Side-chain replacements in a nanobody against a CheY-like receiver domain

The target was a CheY chemotaxis protein, or a CheY-like receiver domain, from Pseudomonadota. Its sequence was: MASPAKALNGLRILVVEDNFLAAEVIRVVLEDNGYTVVGPVGRVDDGVRLAEAEALDGAVLDVNLNGDRCFPIAETLRGRGVPFMFLTGYDSSSIPAELRDTQRLGKPILEQQLIDAIGDLLAG

The binder was a 122-residue nanobody that started as: QVQLQESGGGLVQAGGSLRLSCAASGTISSIDDGGWYRQAPGKEREFVATILSDGGTAYADSVKGRFTISRDNAKNTVYLQMNSLKPEDTAVYYCAVEVPLSRGGGYKQLYWGQGTQVTVSS

This is the structural model for those sequences.
Amino acid sequence: MASPAKALNGLRILVVEDNFLAAEVIRVVLEDNGYTVVGPVGRVDDGVRLAEAEALDGAVLDVNLNGDRCFPIAETLRGRGVPFMFLTGYDSSSIPAELRDTQRLGKPILEQQLIDAIGDLLAG
Amino acid sequence: QVQLQESGGGLVQAGGSLRLSCAASGTISSIDDGGWYRQAPGKEREFVATILSDGGTAYADSVKGRFTISRDNAKNTVYLQMNSLKPEDTAVYYCAVEVPLSRGGGYKQLYWGQGTQVTVSS
Repeated sequence: MASPAKALNGLRILVVEDNFLAAEVIRVVLEDNGYTVVGPVGRVDDGVRLAEAEALDGAVLDVNLNGDRCFPIAETLRGRGVPFMFLTGYDSSSIPAELRDTQRLGKPILEQQLIDAIGDLLAG
Repeated sequence: QVQLQESGGGLVQAGGSLRLSCAASGTISSIDDGGWYRQAPGKEREFVATILSDGGTAYADSVKGRFTISRDNAKNTVYLQMNSLKPEDTAVYYCAVEVPLSRGGGYKQLYWGQGTQVTVSS
């Protein structure tokens, strides 16, 4: 029996991360586990554009995007019913009240933790 | 300006080990993130490994358990320890490094090395 991650081949995950190598970590882990990555993009406005326009099954959002916050992207995804999770650094504390129940994954990014988190996200 | 110098490549028999180094020099205060990519003849450049400033790492499936990426911030250097080498690891290996820009706001500039040849004979 194929693993659940590989059985989900073709599910489309938006990735928003402003750093090239950090985005590469996320992309590689997701692609190796059967997901299709939309993006990666690093800017809030690009993230909102993709969140509005693309067919998406989920999203992984770095909270801090080069000094801007990902929350407009999260609000767009919520309006469309697309599940998403935050990647949080050690000091990310200002998540708005309406987004506080959002699934979070702390840095550093560990492959198995990311895959488990995305599996949980997509199951619910 | 930032320059990357790869070293440590060469010819090695299957089962052997090599350690690649990528030293960043020039007008830098520090490196932040590092990575290694490789390109075999007639193939596209492929991801090998990444290490982030927060300690996060990722590896291509083909190298997991055999390769280890690391960094030495005092030397502005990223390393790739390659163990249990196989002929299919033969490629030119390129390092990638992100360096913070002095303009602030967390902006980073990506730099690529010129590559070092690794040849694994059976």

The site centred on a helical stretch of the target, where hydrophobic Phe20, Leu21, Ala22, Val25 and Val28 lay alongside acidic Glu24 and Asp32. It also took in the target's Asn19 and the segment from Pro108 to Glu111. Residues are numbered sequentially along each chain, not by an antibody scheme. All structures and effects on binding were a prediction model's presumably reasonable guesses, and none was measured.

The first candidate combined Thr50Ser, Leu52Gly and Asp54Ile in CDR2 with Tyr107Phe in CDR3. Thr50 and Leu52 had rested on target Leu21 and Val25, Asp54 on target Pro108, and Tyr107 on target Asn66. With these replacements introduced, predicted affinity fell sharply. No reliable pose emerged, perhaps because the smaller side chains at 50 and 52 left the helix uncovered.

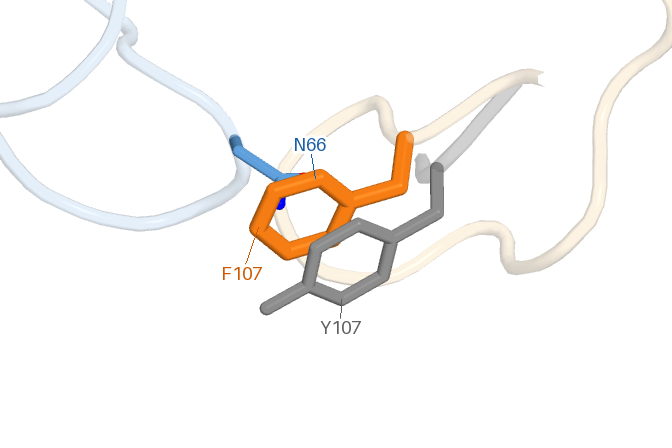
Binder Tyr107Phe beside target Asn66, with the old side chain in gray, the new one in orange and the target residue in blue. Each close-up shows one of several predicted models, with close polar atoms joined by dashes; the description keeps to bonds found in a majority of the models.

The next candidate made Asp54Gly and Gly56Leu in CDR2 of the starting design. Asp54 had leaned on target Pro108, while Gly56 had only grazed target Pro108 and Ile109. Here the pair raised predicted binding, giving a new best design so far. Gly54 kept little contact, but Leu56 reached target Val25, Ile109 and Glu111. Binder Ala58 also met target Val28, and binder Gly105 gained a backbone hydrogen bond to target Asn64. The leucine plausibly filled a hydrophobic gap between helix and loop, although neither replacement was tested alone.

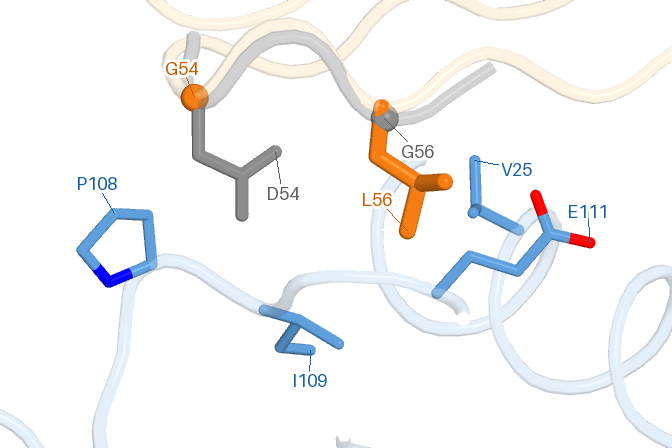
Binder Gly56Leu and Asp54Gly with target Val25, Pro108, Ile109 and Glu111.

On that design, Asp33Gln, Gly34Ser and Gly35Glu in CDR1 were tried with Leu52Ile. Asp33 had lain against target Leu21, which both glycines brushed, and Leu52 had covered target Leu21, Ala22 and Val25. If these replacements were made, the model suggested, binding would be severely compromised. The binder could not be placed with confidence. A charged glutamate beside the target's leucine may have been costly, but the four effects could not be separated.

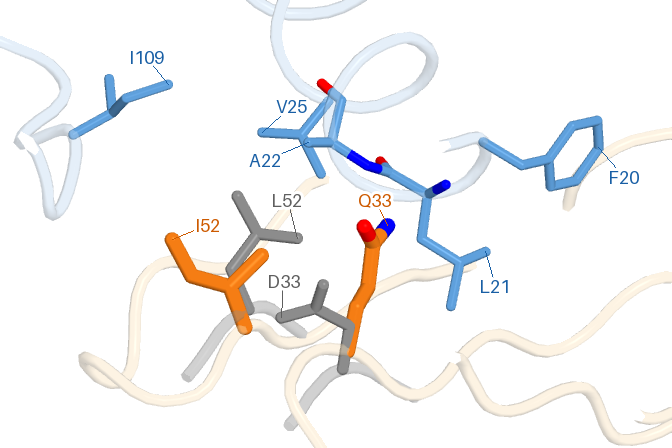
Binder Leu52Ile and Asp33Gln with target Phe20, Leu21, Ala22 and Val25.

Leu52Tyr and Tyr59Met followed, both in CDR2. Leu52 had sat on target Leu21, Ala22 and Val25, and Tyr59 had scarcely reached target Val28. Predicted binding after these replacements was reduced. Tyr52 hydrogen-bonded to target Lys107 and touched target Ile109, but both it and binder Thr50 lost target Leu21, which met binder Ala96 and Leu110 instead. The larger ring may have shifted the binder on the helix, at a cost that the added contacts did not repay.

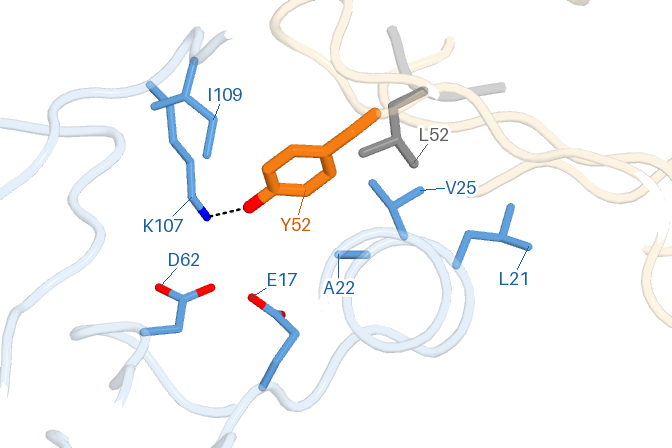
Binder Leu52Tyr with target Leu21, Ala22, Val25, Lys107 and Ile109.

Another candidate paired Leu52Asp, at the same helix-facing position, with Glu98Leu in CDR3. Glu98 had touched target Asn19, Phe20 and Leu21 and hydrogen-bonded to the backbone of the latter two. With the pair introduced, computed affinity dropped steeply, and no dependable pose remained. Aspartate would put a charge against a hydrophobic patch, and a leucine side chain cannot form hydrogen bonds, so either could have contributed.

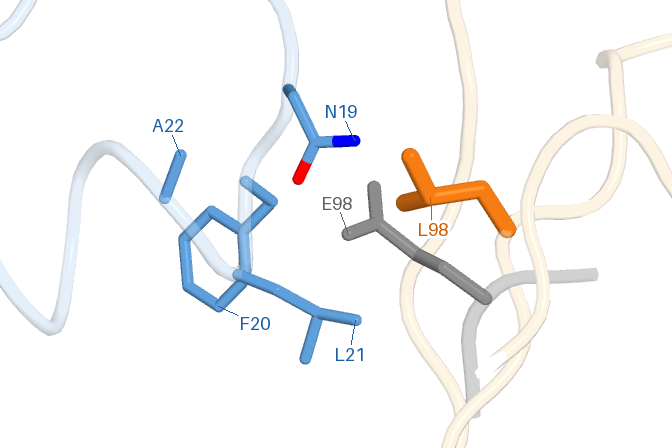
Binder Glu98Leu with target Asn19, Phe20, Leu21 and Ala22.

Gly54Arg and Ala58Leu enlarged two small CDR2 residues. Gly54 had skimmed target Pro108, and Ala58 had fitted against target Val25 and Val28. Here the replacements lowered modelled binding. Arg54 lay on target Pro108 and Leu58 added target Val29, but binder Phe47, Thr50 and Leu56 lost their packing on target Glu24, Leu21 and Val25, respectively. The extra bulk probably propped neighbouring residues away from the helix.

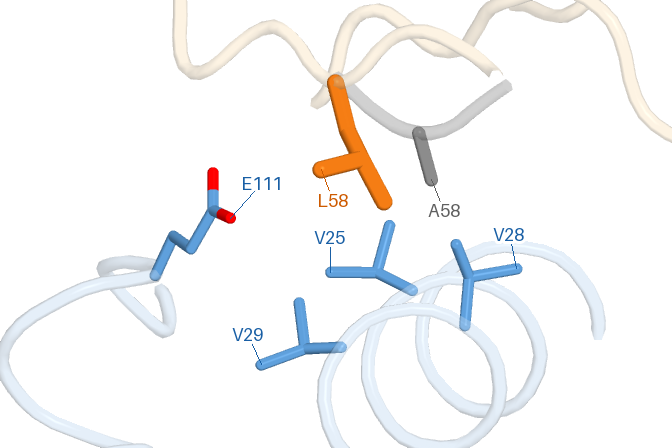
Binder Ala58Leu with target Val25, Val28, Val29 and Glu111.

Gly34Tyr in CDR1 came with Leu110Met in CDR3. Gly34 had been at the edge of target Leu21, and binder Leu110 had rested on target Phe20. If both were made, binding would be expected to weaken. Met110 reached target Leu21 as well as Phe20, while Tyr34 gained nothing. Binder Leu52 lost target Leu21, binder Trp112 lost target Phe20, and the hydrogen bond to target Asn64 disappeared, suggesting that the new side chains disturbed the fit around them.

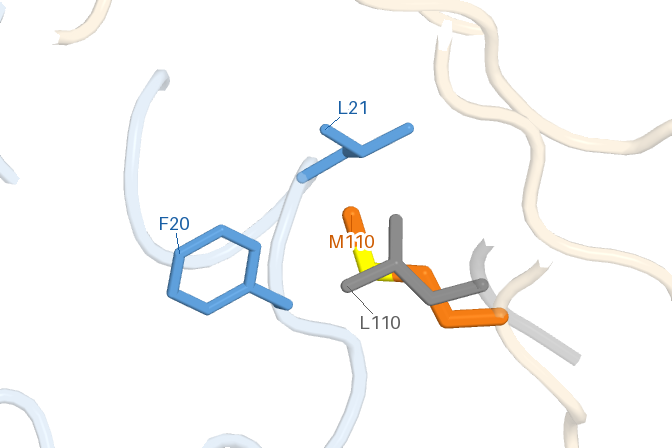
Binder Leu110Met with target Phe20 and Leu21.

The next candidate spread Asp33Asn, Tyr59Phe, Glu98Asp and Lys108Glu over all three CDRs. Asp33 had touched target Leu21, Tyr59 had grazed target Val28, Glu98 had bonded to the backbone of target Phe20 and Leu21, and Lys108 had lain on target Asn19. Predicted binding after these replacements was improved, and all four were carried forward. Asn33 and Asp98 both hydrogen-bonded to target Asn19, and binder Leu110 picked up target Leu21 as Leu52 released it. The paired bonds to the asparagine may have outweighed the loss of those made by Glu98 and Gly105, though no single replacement could be credited.

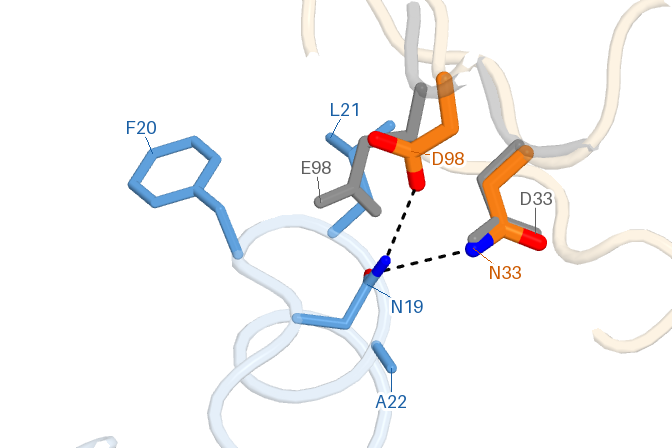
Binder Glu98Asp and Asp33Asn with target Asn19, Phe20, Leu21 and Ala22.

Leu52Arg and Leu56Ser then changed both CDR2 leucines. Leu52 had contacted target Ala22 and Val25, and Leu56 target Val25, Ile109 and Glu111. With these two introduced, predicted affinity fell far below that of the best design so far. The model found no convincing pose, probably because a charged residue and a small polar one were poor partners for the hydrophobic surface around target Val25.

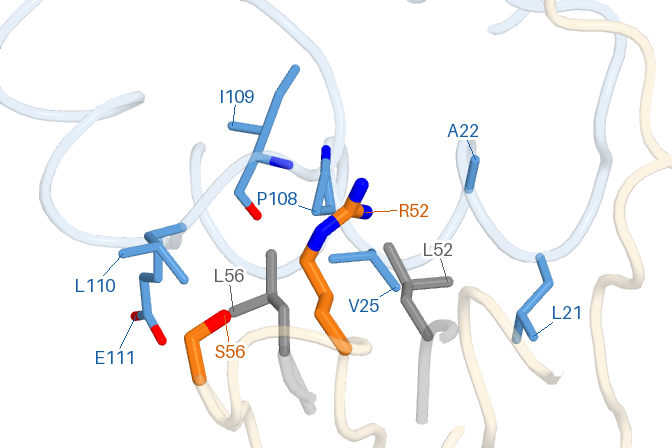
Binder Leu52Arg and Leu56Ser with target Ala22, Val25, Ile109 and Glu111.

Gly35Leu was tried with Leu56Pro. Gly35 had made only faint contact with target Leu21, whereas Leu56 had bridged target Val25 and Ile109. Here the replacements greatly lowered computed binding and left the pose uncertain. Proline has less reach than leucine and constrains the backbone, and position 35 may have had no room for a large side chain, which would also fit the earlier glutamate there.

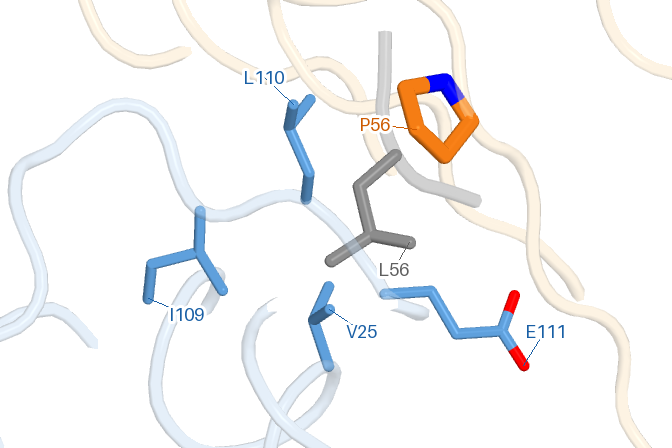
Binder Leu56Pro with target Val25, Ile109, Leu110 and Glu111.

Thr57Ala in CDR2 and Pro100Arg in CDR3 altered two residues that had made no consistent contact with the target. If these were made, binding would be expected to improve, and this candidate became the best design so far. Neither new residue settled against the target, so the contacts did not explain the gain.

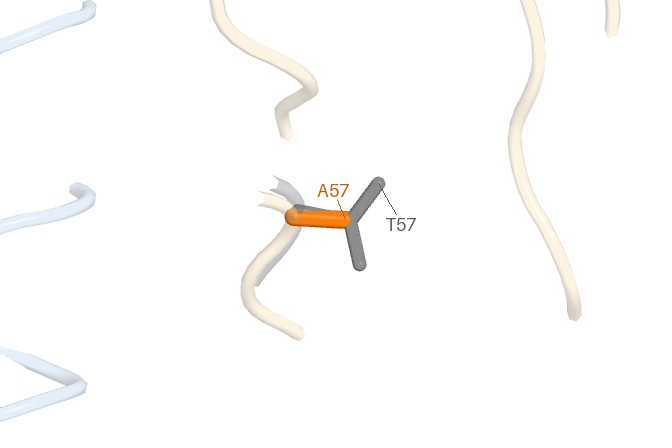
Binder Thr57Ala, with no target residue near enough to be drawn.

Gly34Asp, Leu52Phe, Leu56Gln and Ala58Leu were made together on that design. Gly34 had bordered target Leu21, and the other three had surrounded target Val25, with Leu56 by now also touching target Val29. Modelled binding after these replacements was much reduced, with no trustworthy pose. Crowding at 52 and 58 would agree with earlier candidates, and a polar glutamine at 56 may have added to the loss.

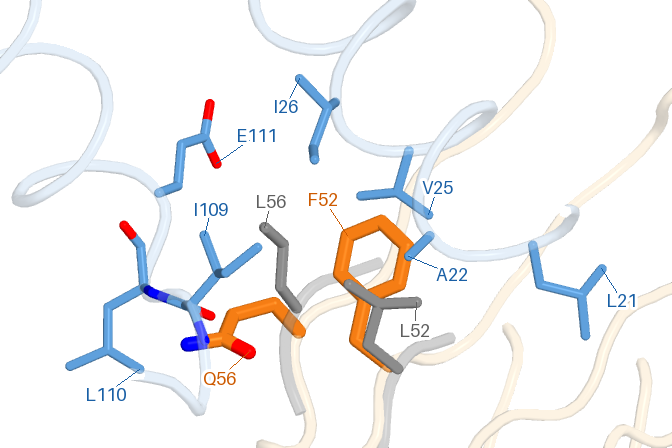
Binder Leu56Gln and Leu52Phe with target Leu21, Ala22, Val25 and Ile109.

Gly54Val and Glu108Leu put hydrophobic side chains at the rim of the interface. Gly54 had lightly touched target Pro108 and Leu110, and binder Glu108 had just reached target Asn19. With the pair introduced, predicted affinity fell markedly. Val54 rested on target Pro108, while Leu108 had no lasting contact. These small differences did not explain so large a loss, though the CDR2 loop may have depended on the backbone freedom of glycine.

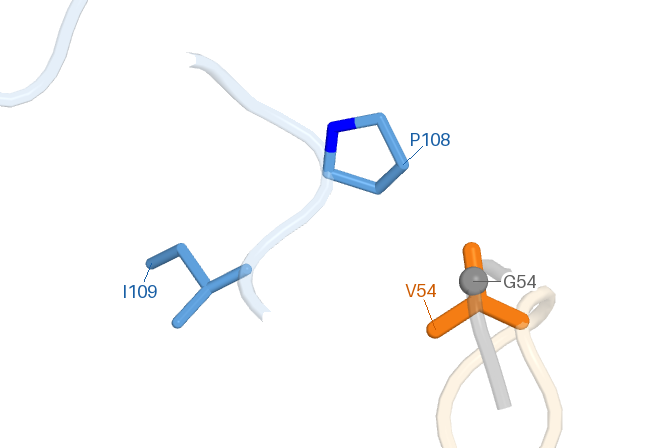
Binder Gly54Val with target Pro108 and Ile109.

Another candidate carried Asn33His, Thr50Tyr, Leu52Phe and Leu56Asn. Asn33 had hydrogen-bonded to target Asn19, Thr50 had sat on target Leu21 and Val25, and both leucines had shared that valine. Here the set lowered predicted binding drastically, and no clear pose was found. Two aromatic rings may have overfilled the space against the helix, while asparagine offered less hydrophobic surface at 56.

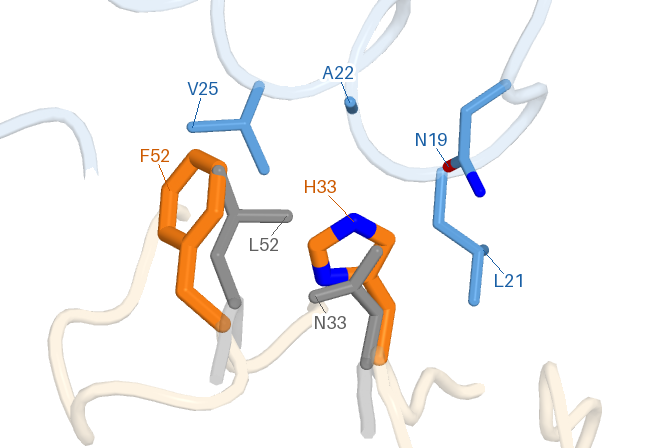
Binder Leu52Phe and Asn33His with target Asn19, Leu21, Ala22 and Val25.

Gly34Leu was combined with Leu110Phe. Gly34 had hardly met target Leu21, and binder Leu110 had spanned target Phe20 and Leu21. If these were made, the model indicated, binding would probably be compromised. Leu34 added no packing and Phe110 kept only target Phe20, while framework Tyr37 and Phe47 lost packing on target Glu24 and Val28, respectively. As with the earlier pair at these positions, the new side chains seemed to unsettle existing contacts.

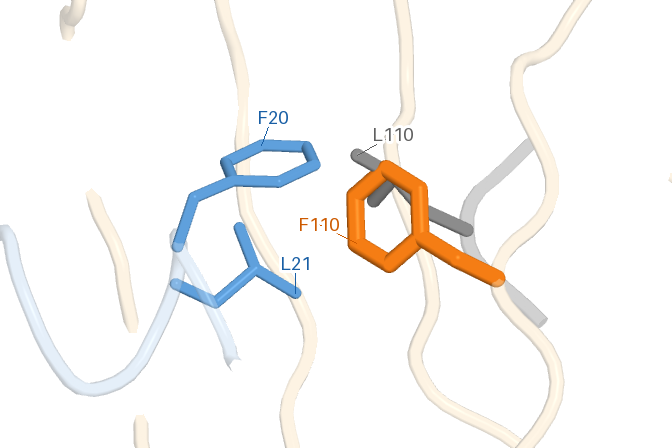
Binder Leu110Phe with target Phe20 and Leu21.

The best design overall was the one completed by Thr57Ala and Pro100Arg, which also carried Asp33Asn, Asp54Gly, Gly56Leu, Tyr59Phe, Glu98Asp and Lys108Glu. It was predicted to bind far better than the start, with a confidently modelled interface. Its sequence was: QVQLQESGGGLVQAGGSLRLSCAASGTISSIDNGGWYRQAPGKEREFVATILSGGLAAFADSVKGRFTISRDNAKNTVYLQMNSLKPEDTAVYYCAVDVRLSRGGGYEQLYWGQGTQVTVSS

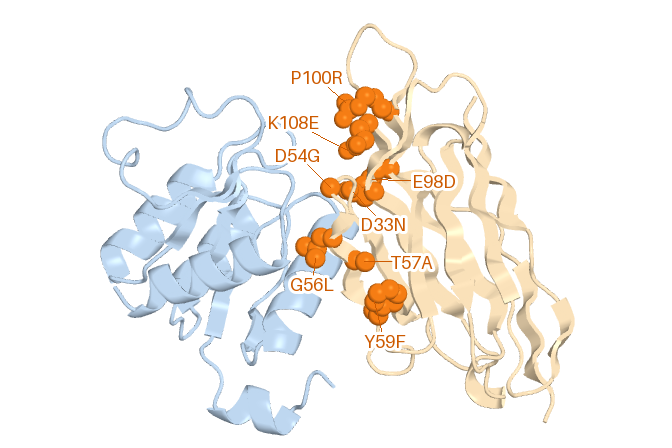
The final complex, with the target in pale blue, the binder in pale orange and the side chains that differ from the start as orange spheres.

The predictions favoured a close hydrophobic fit around target Val25, made by side chains of modest size in CDR2: threonine at 50, leucine at 52, alanine at 58, and a leucine at 56 reaching across to target Ile109. At the start of the helix they favoured short hydrogen-bonding partners for target Asn19, namely binder Asn33 and Asp98, with binder Leu110 and Trp112 covering target Phe20. The framework, which was never varied, supplied a hydrogen bond from Tyr37 to target Glu24, packing of Phe47 on target Val28, and a salt bridge from Lys64 to target Asp32.

The predictions also favoured glycine at binder positions 34, 35 and 54. They went against every candidate that replaced Leu52 or Leu110 of the binder, enlarged Ala58, or put a polar residue or proline at 56. Because replacements always came in groups, these preferences were inferred from combinations. Larger side chains that gained a contact while displacing their neighbours repeatedly fared worse in the model.